User: Which surface does this 74-residue minibinder cover on its target, a DUF5071 domain-containing protein from an unclassified Acidovorax?

Target: MIFDQLVALLDKPNDEVWGLIWSDDALAILERHHELLIPEILIAWKQWPMNRQEHLACILGEVGSEDERLLIIELMLAPDPAVRHRAEEALNEHVMTVDIAKRAVPTATGFKF

Starting binder: MRRRFRRRYRRFLEFQRRNANSVVPLETIDLIEARAEQYRRAGGLDDSPELRRNAASVFSFLRELRRRAEAAAA

Here is the predicted structure of the unmutated complex.
């Protein structure tokens, strides 16, 4: 199950290899399957161990969807300060992702695709 | 791809700061270097002077870490 693959990566130890390697792989899964995954994560994340919650917050921000925004905002209220810190970083990334998508939208002045 | 590399570079800077004077295991250096080479081969690192400087900085620091690891093993 793709959900189980994501969780296995989020459960890696909180070390340099997570930060530079496994987080990259986890983000690729999330980006590819976000329409399925983010709604399920919204239901489950409060029951997750703190390490998994922190790692989740580490990979949010690049999807740009409203479900992603909601999840980030919920994690900004999480009990663990490390989770909240990563969620604040994710919100900054989310804002940039949404802004970039807005710039790609054609304008009324004749930009066509 | 370029934005994704910028986030990766910020995380690399955090790693560099934490390990400014550390000895990092060779297997960890190998994993990080292989991932950086993967990004280089994908062509995203040559698109601007900024990206080229950032990539050079990554590989330069990895060489320094490898030098330290090899010296520590001697």
């Amino acid at each position: 199950m793709i959900f189980d693959q994501l969780v296995a990566l989020l459960d890696k130890p909180n070390d340099e290899v997570w930060g530079l390697i496994w987080s990259d792989d986890a983000l690729a899964i999330l980006e590819r399957h976000h329409e399925l995954l983010i709604p399920e994560i919204l239901i489950a994340w409060k029951q997750w161990p703190m390490n998994r919650q922190e790692h989740l917050a580490c990979i949010l921000g690049e999807v740009g969807s409203e479900d992603e925004r909601l999840l980030i905002i919920e994690l900004m209220l999480a009990p663990d300060p490390a989770v909240r810190h990563r969620a604040e970083e994710a919100l900054n990334e989310h804002v940039m992702t949404v802004d970039i998508a807005k710039r790609a939208v054609p304008t009324a002045t004749g930009f066509k695709f | 791809m370029r934005r994704r590399f910028r986030r990766r570079y910020r995380r690399f800077l955090e790693f560099q700061r934490r390990n400014a004077n550390s000895v990092v295991p060779l297997e960890t250096i190998d994993l990080i270097e292989a991932r950086a080479e993967q990004y280089r081969r994908a062509g995203g690192l040559d698109d601007s002077p900024e990206l080229r400087r950032n990539a050079a900085s990554v590989f330069s620091f990895l060489r320094e870490l490898r030098r330290r690891a090899e010296a520590a093993a001697a």

Advisor: It covers a mostly helical surface where a hydrophobic patch, target Val17, Leu20 and Ile21, lies between acidic Glu16 and Asp24. The site continues past target Cys58 and Leu60 to Glu62 and Glu93. All structures and binding outcomes here are computer predictions, not measurements.

User: Binder Arg8, in helix 1, rests against target Asp24 and forms a salt bridge with it. Is the R8Q mutant worse at binding than the starting design?

Advisor: No, it's predicted to be better, and it becomes the incumbent, the design that new mutations build on. Gln8 stays against target Asp24 and adds a hydrogen bond to the Leu20 backbone, while binder Arg4 takes over the salt bridge. The benefit may come from gaining that bond while the acid keeps a partner.

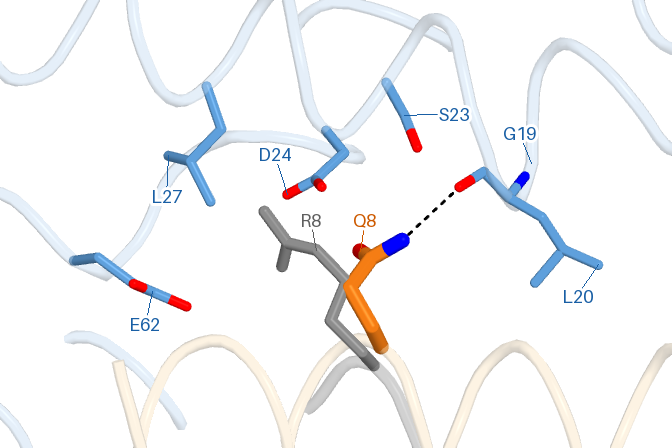
R8Q, with the old side chain gray, the new one orange, and target residues including Leu20 and Asp24 blue. These views use one predicted model apiece and draw its polar contacts as dashes; the text goes by what most predictions agree on, which may be fewer bonds.

User: Binder Leu31, in helix 2, touches target Ile21. Compared with the incumbent, does L31Q improve binding?

Advisor: No, predicted binding declines, so Leu31 stays. Gln31 lies against target Val17 instead. In this design, a polar amide may be a poorer match for the hydrophobic patch.

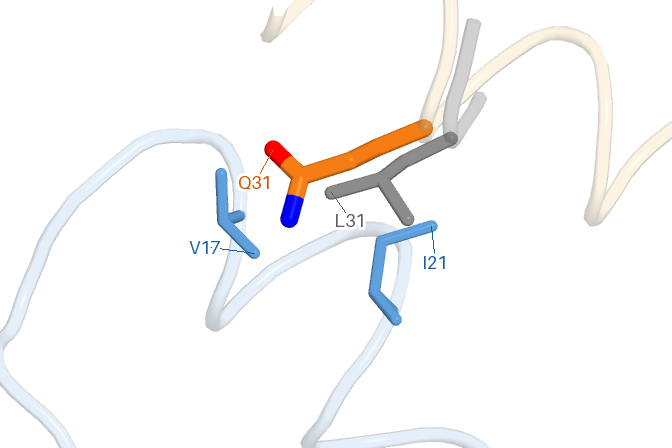
L31Q beside target Val17 and Ile21.

User: In helix 1, binder Gln8 contacts target Leu20 and Asp24, and binder Glu14 sits near the like charge of target Glu89. How would Q8W with E14D change engagement?

Advisor: The pair strengthens modelled engagement, and both are carried forward. Trp8 keeps the backbone bond to target Leu20 and also packs against that residue, while Asp14 has no lasting contact. Binder Arg4 loses its salt bridge to target Asp24, and binder Tyr39 its packing there. Better burial of the leucine or less repulsion between acids could explain the gain, but neither mutation is tested alone.

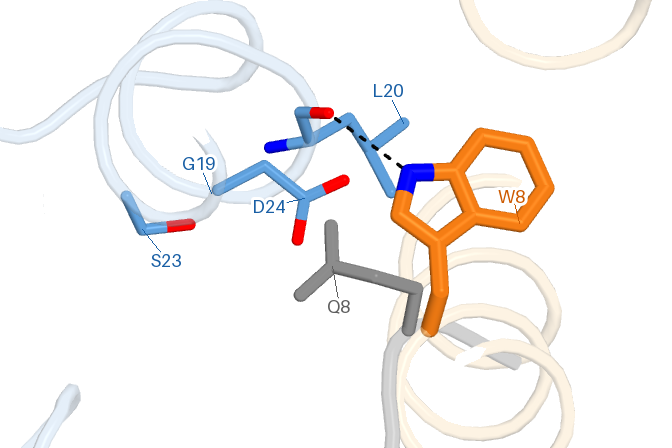
Q8W with target Gly19, Leu20, Ser23 and Asp24.

User: Binder Arg3 contacts target Glu93, Thr97 and Ile100, binder Arg18 pairs with target Glu16, and binder Arg35 reaches from helix 2 to target Ile21, Asp24 and Asp25. Would dropping the R3H, R18K, R35W mutant mean missing a better binder?

Advisor: No, drop it; predicted binding falls sharply. His3 still hydrogen-bonds to target Glu93, Lys18 only grazes target Glu16, and Trp35 keeps the same neighbours as the arginine it replaces. All three positions lose their salt bridges, a plausible shared cost on so acidic a surface.

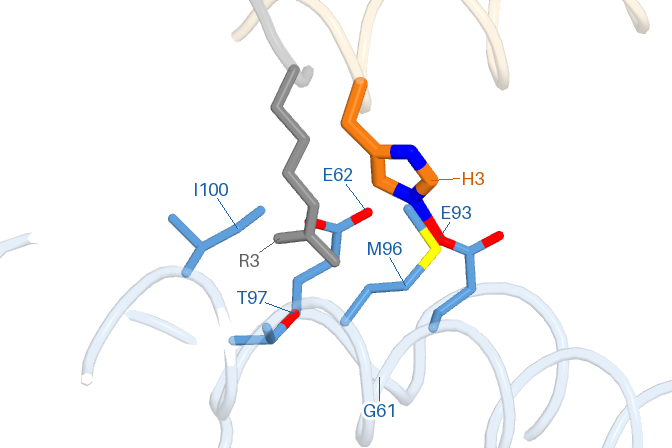
R3H near target Glu93, Met96, Thr97 and Ile100.

User: Binder Arg7, in helix 1, hydrogen-bonds to the target backbone at Cys58 and Leu60, pairs with Glu62 and leans on Glu93. Binder Phe12 touches target Leu20, and binder Tyr39 hydrogen-bonds to target Asp24. Is the R7M, F12A, Y39R mutant worse than the incumbent?

Advisor: Yes, far worse in the prediction. Met7 and Ala12 hardly reach target Glu93 and Leu20, respectively, and binder Arg4, Arg10 and Arg11 lose polar contacts too. Arg39 gains a salt bridge to target Asp24, apparently too little to offset the lost bonds and hydrophobic cover.

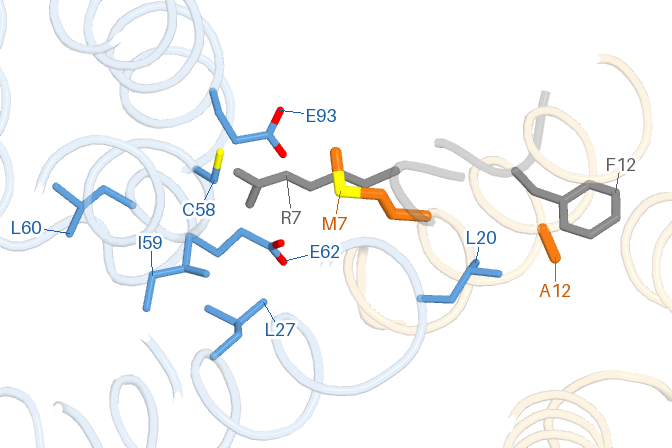
R7M and F12A with target residues including Leu20, Cys58, Leu60, Glu62 and Glu93.

User: Further along helix 1, binder Phe15 lies against target Glu16 and Leu20, while binder Gln16 has no stable contact. Does F15W with Q16R improve on the incumbent?

Advisor: No, computed binding declines steeply. Trp15 touches the same residues and Arg16 finds no partner, but binder Arg18 and Asn19 lose their bonds to target Glu16. That loss may be the cost, though it can't be assigned to either mutation.

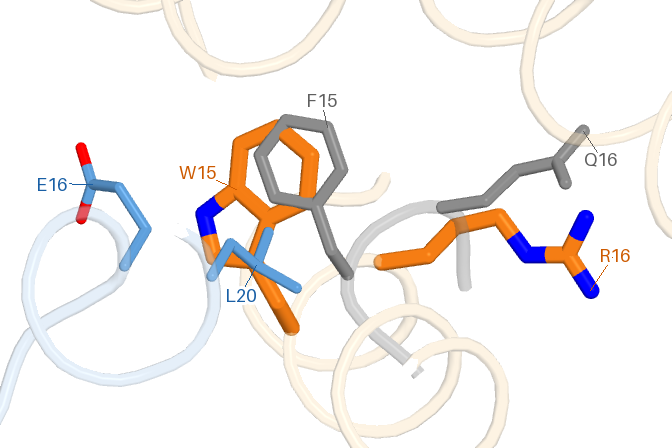
F15W and Q16R with target Glu16 and Leu20.

User: How would F12W with Y39N change engagement, given that binder Phe12 meets target Leu20 and binder Tyr39 bonds to target Asp24?

Advisor: They greatly weaken predicted engagement. Trp12 and Asn39 both preserve those interactions, and binder Arg11 even gains contact with target Gly19, so the contacts don't explain the drop.

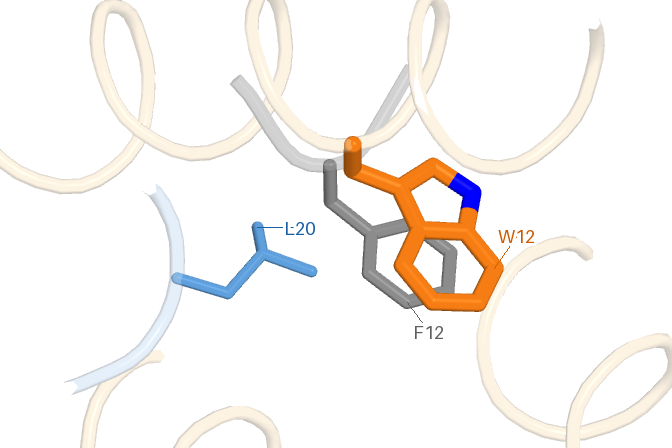
F12W beside target Leu20.

User: Binder Asn19, at the end of helix 1, hydrogen-bonds to target Glu16. If I leave N19H off the panel, am I missing a better binder?

Advisor: No, it's expected to bind less well. His19 touches target Glu16 without the hydrogen bond, and binder Arg3 slips off target Ile100. The amide may be better placed than the ring to donate a bond to that acid.

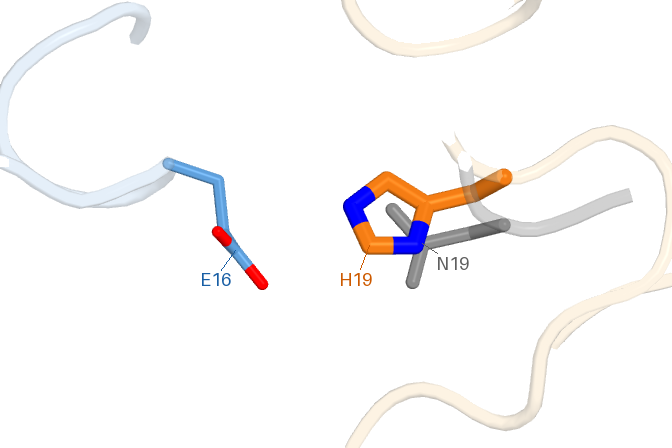
N19H beside target Glu16.

User: Back to binder Phe15, which rests on target Glu16 and Leu20. Is F15R worse than the incumbent?

Advisor: Yes, predicted binding is much worse. Arg15 lies along target Asp15, Glu16 and Leu20 but forms no salt bridge. Binder Arg18 loses its bridge to target Glu16, although binder Arg11 gains one to target Asp24. An aromatic ring probably covers the leucine better, and the extra positive charge may disturb Arg18.

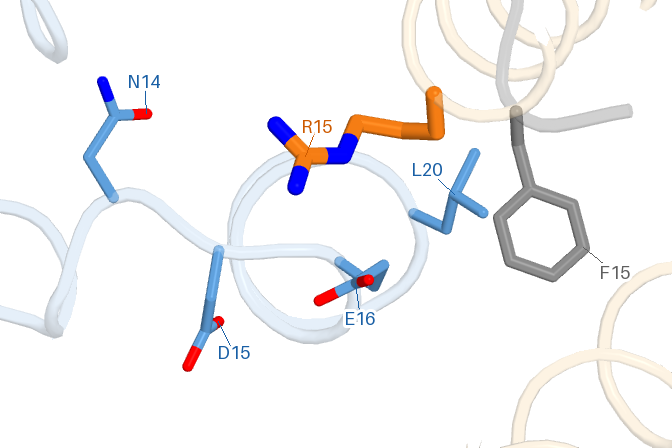
F15R with target Asn14, Asp15, Glu16 and Leu20.

User: Binder Ala20 sits in a loop, without a regular target partner. Does A20I improve binding over the incumbent?

Advisor: No, modelled binding is on a par, and the incumbent stays. Ile20 makes no lasting contact either, so its extra hydrophobic bulk presumably has nothing on the target to cover.

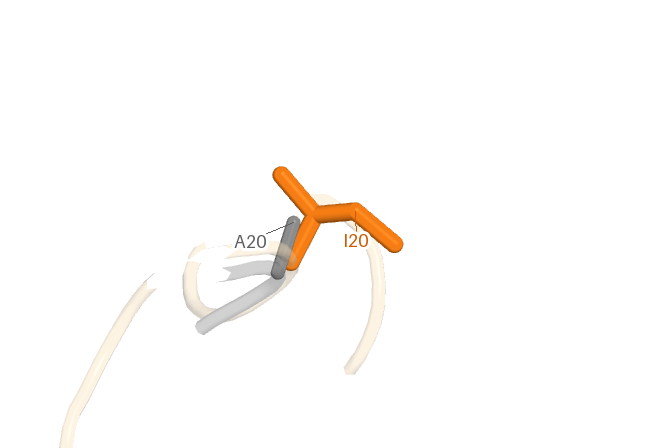
A20I, with no target residue close enough to draw.

User: Binder Phe15 touches target Glu16 and Leu20, binder Leu31 touches target Ile21, and binder Ala56, in helix 3, has no stable contact. How would F15W, L31Q and A56R together change engagement?

Advisor: They strengthen predicted engagement, and all three join the incumbent. Trp15 spans target Glu16, Val17 and Leu20, Gln31 stays on target Ile21, and Arg56 has no steady partner. Binder Arg11 moves its backbone hydrogen bond from target Cys58 to Gly19 and packs against both, while binder Arg35 loses its bridge to target Asp24.

F15W fares badly alongside Q16R, as does L31Q alone, so context matters. Here the tryptophan reaches target Val17 and the bonds to Glu16 survive, which may help, but no single mutation can take the credit.

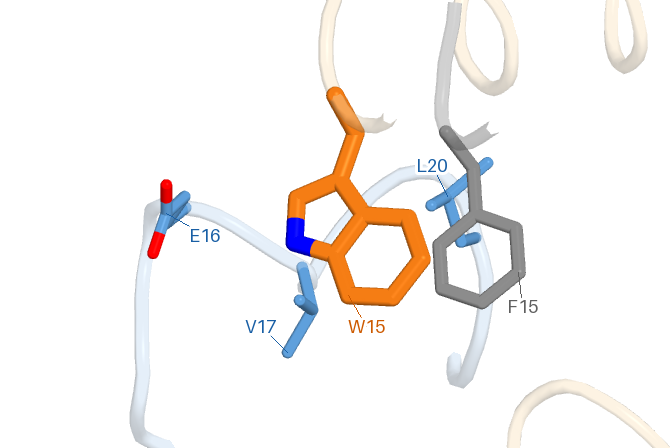
F15W with target Glu16, Val17 and Leu20.

User: Binder Arg7 bonds to target Cys58, Leu60 and Glu62, binder Arg18 pairs with target Glu16, and binder Gln31 touches target Ile21. Would skipping the R7N, R18N, Q31I mutant cost me a better binder?

Advisor: No, skip it; computed binding is far weaker. Asn7 hydrogen-bonds to target Glu62 but misses the backbone, Asn18 loses steady contact, and Ile31 remains on target Ile21. Shortening and neutralizing the two arginines is a likely cause, although the effects aren't separated.

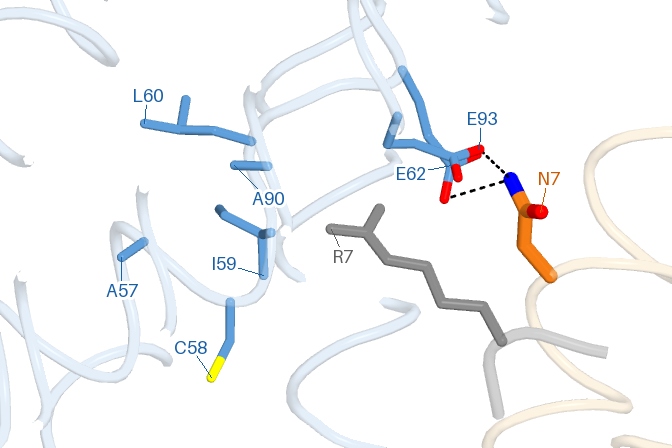
R7N with target residues including Cys58, Leu60, Glu62 and Glu93.

User: Take binder Arg7 alone, with those backbone bonds and its bridge to target Glu62. Is R7N worse than the incumbent?

Advisor: Yes, by a wide predicted margin. Asn7 hydrogen-bonds to target Glu93 instead, and binder Arg11 comes away from target Cys58. This isolates position 7, suggesting that it needs arginine's reach and charged tip to engage backbone and acid together.

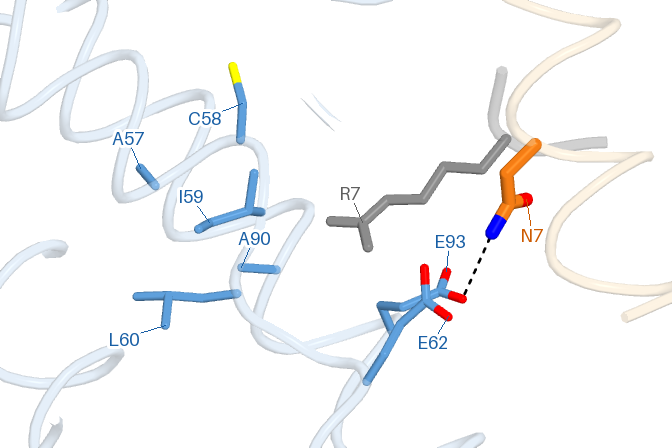
R7N amid target Ala57 to Leu60, Glu62, Ala90 and Glu93.

User: R7T replaces that same link to target Cys58, Leu60 and Glu62. Does it improve binding over the incumbent?

Advisor: No, predicted binding drops heavily. Thr7 merely brushes target Glu93, and binder Arg3, Arg11 and Thr28 lose contacts as well. A short polar side chain again seems unable to span the gap.

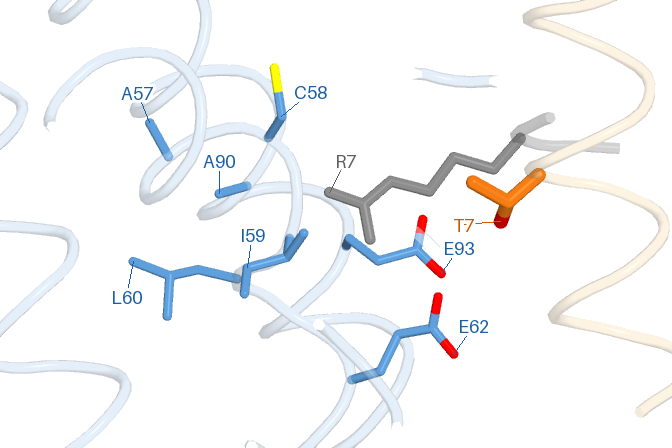
R7T near target Cys58, Leu60, Glu62 and Glu93.

User: Binder Asp14 and the loop residue Val24 have no settled contacts, while binder Gln31 meets target Ile21. How would D14R, V24F and Q31L change engagement?

Advisor: They weaken modelled engagement considerably. Arg14 pairs with target Glu89, Phe24 touches target Glu16, and Leu31 sits on target Val17. However, the binder shifts position, with its Arg3 leaving target Ile100 and its Arg4 leaving target Leu27 and Glu62. The new contacts may come at the expense of the overall fit.

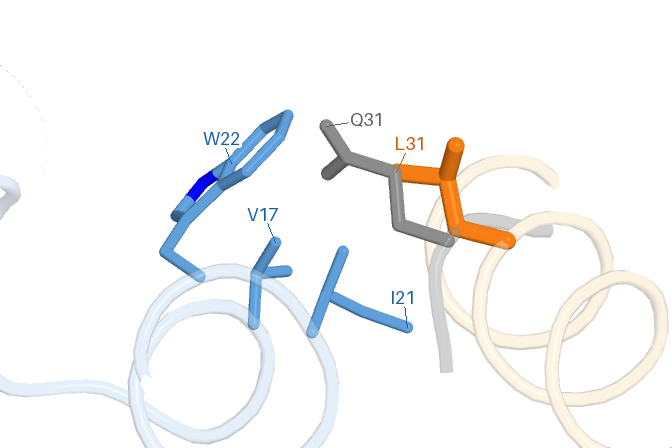
Q31L with target Val17, Ile21 and Trp22.

User: Binder Arg7 holds the target backbone and Glu62, binder Arg10 skims target Glu93, and binder Trp15 covers target Glu16, Val17 and Leu20. Would dropping the R7L, R10H, W15I mutant mean missing a better binder?

Advisor: No, it's predicted to bind far worse. Leu7 lies against target Glu62 and Glu93 but cannot make arginine's polar bonds, His10 has no lasting contact, and Ile15 misses target Val17. The result fits the other Arg7 replacements, though reduced cover of the hydrophobic patch may contribute.

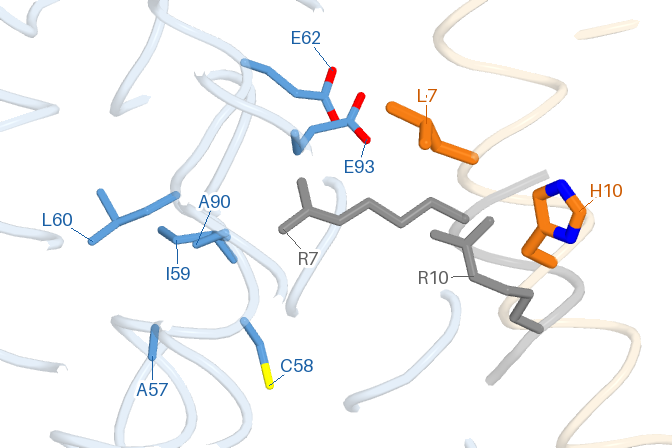
R7L and R10H with target residues including Cys58, Leu60, Glu62 and Glu93.

User: Which design comes out best overall?

Advisor: The one carrying R8W, E14D, F15W, L31Q and A56R relative to the start. It is predicted to bind far better than the starting design, with a confidently modelled interface.

Final binder: MRRRFRRWYRRFLDWQRRNANSVVPLETIDQIEARAEQYRRAGGLDDSPELRRNARSVFSFLRELRRRAEAAAA

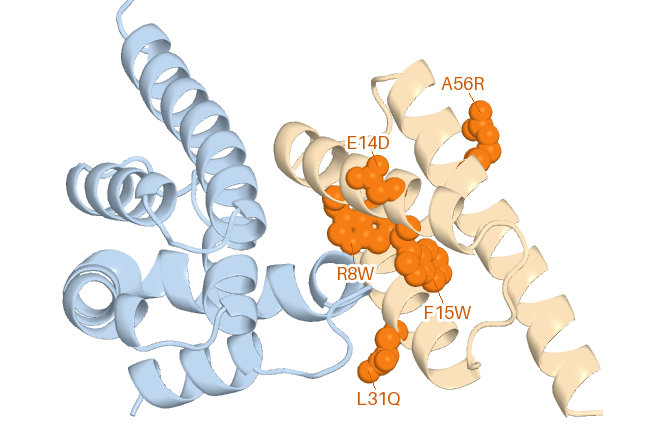
The final complex, with the target pale blue, the binder pale orange and side chains that differ from the start as orange spheres.

User: What does this target want from a binder?

Advisor: The predictions favor long, positively charged side chains facing its acids and exposed backbone. Binder Arg7 is the clearest case, since every mutant replacing it fares far worse. Binder Arg3, Arg4, Arg18 and Arg35 supply further salt bridges, while Arg11, Asn19 and Tyr39 supply hydrogen bonds.

Over the hydrophobic patch, they favor aromatic rings: binder Trp8, Phe12 and Trp15 surround target Leu20, supported by binder Ile32 from helix 2. The support for Trp15 and Gln31 holds only for their combination with Arg56.

They argue against shortening Arg7, putting arginine at position 15, giving up the bonds to target Glu16, or adding peripheral contacts at the price of shifting the binder.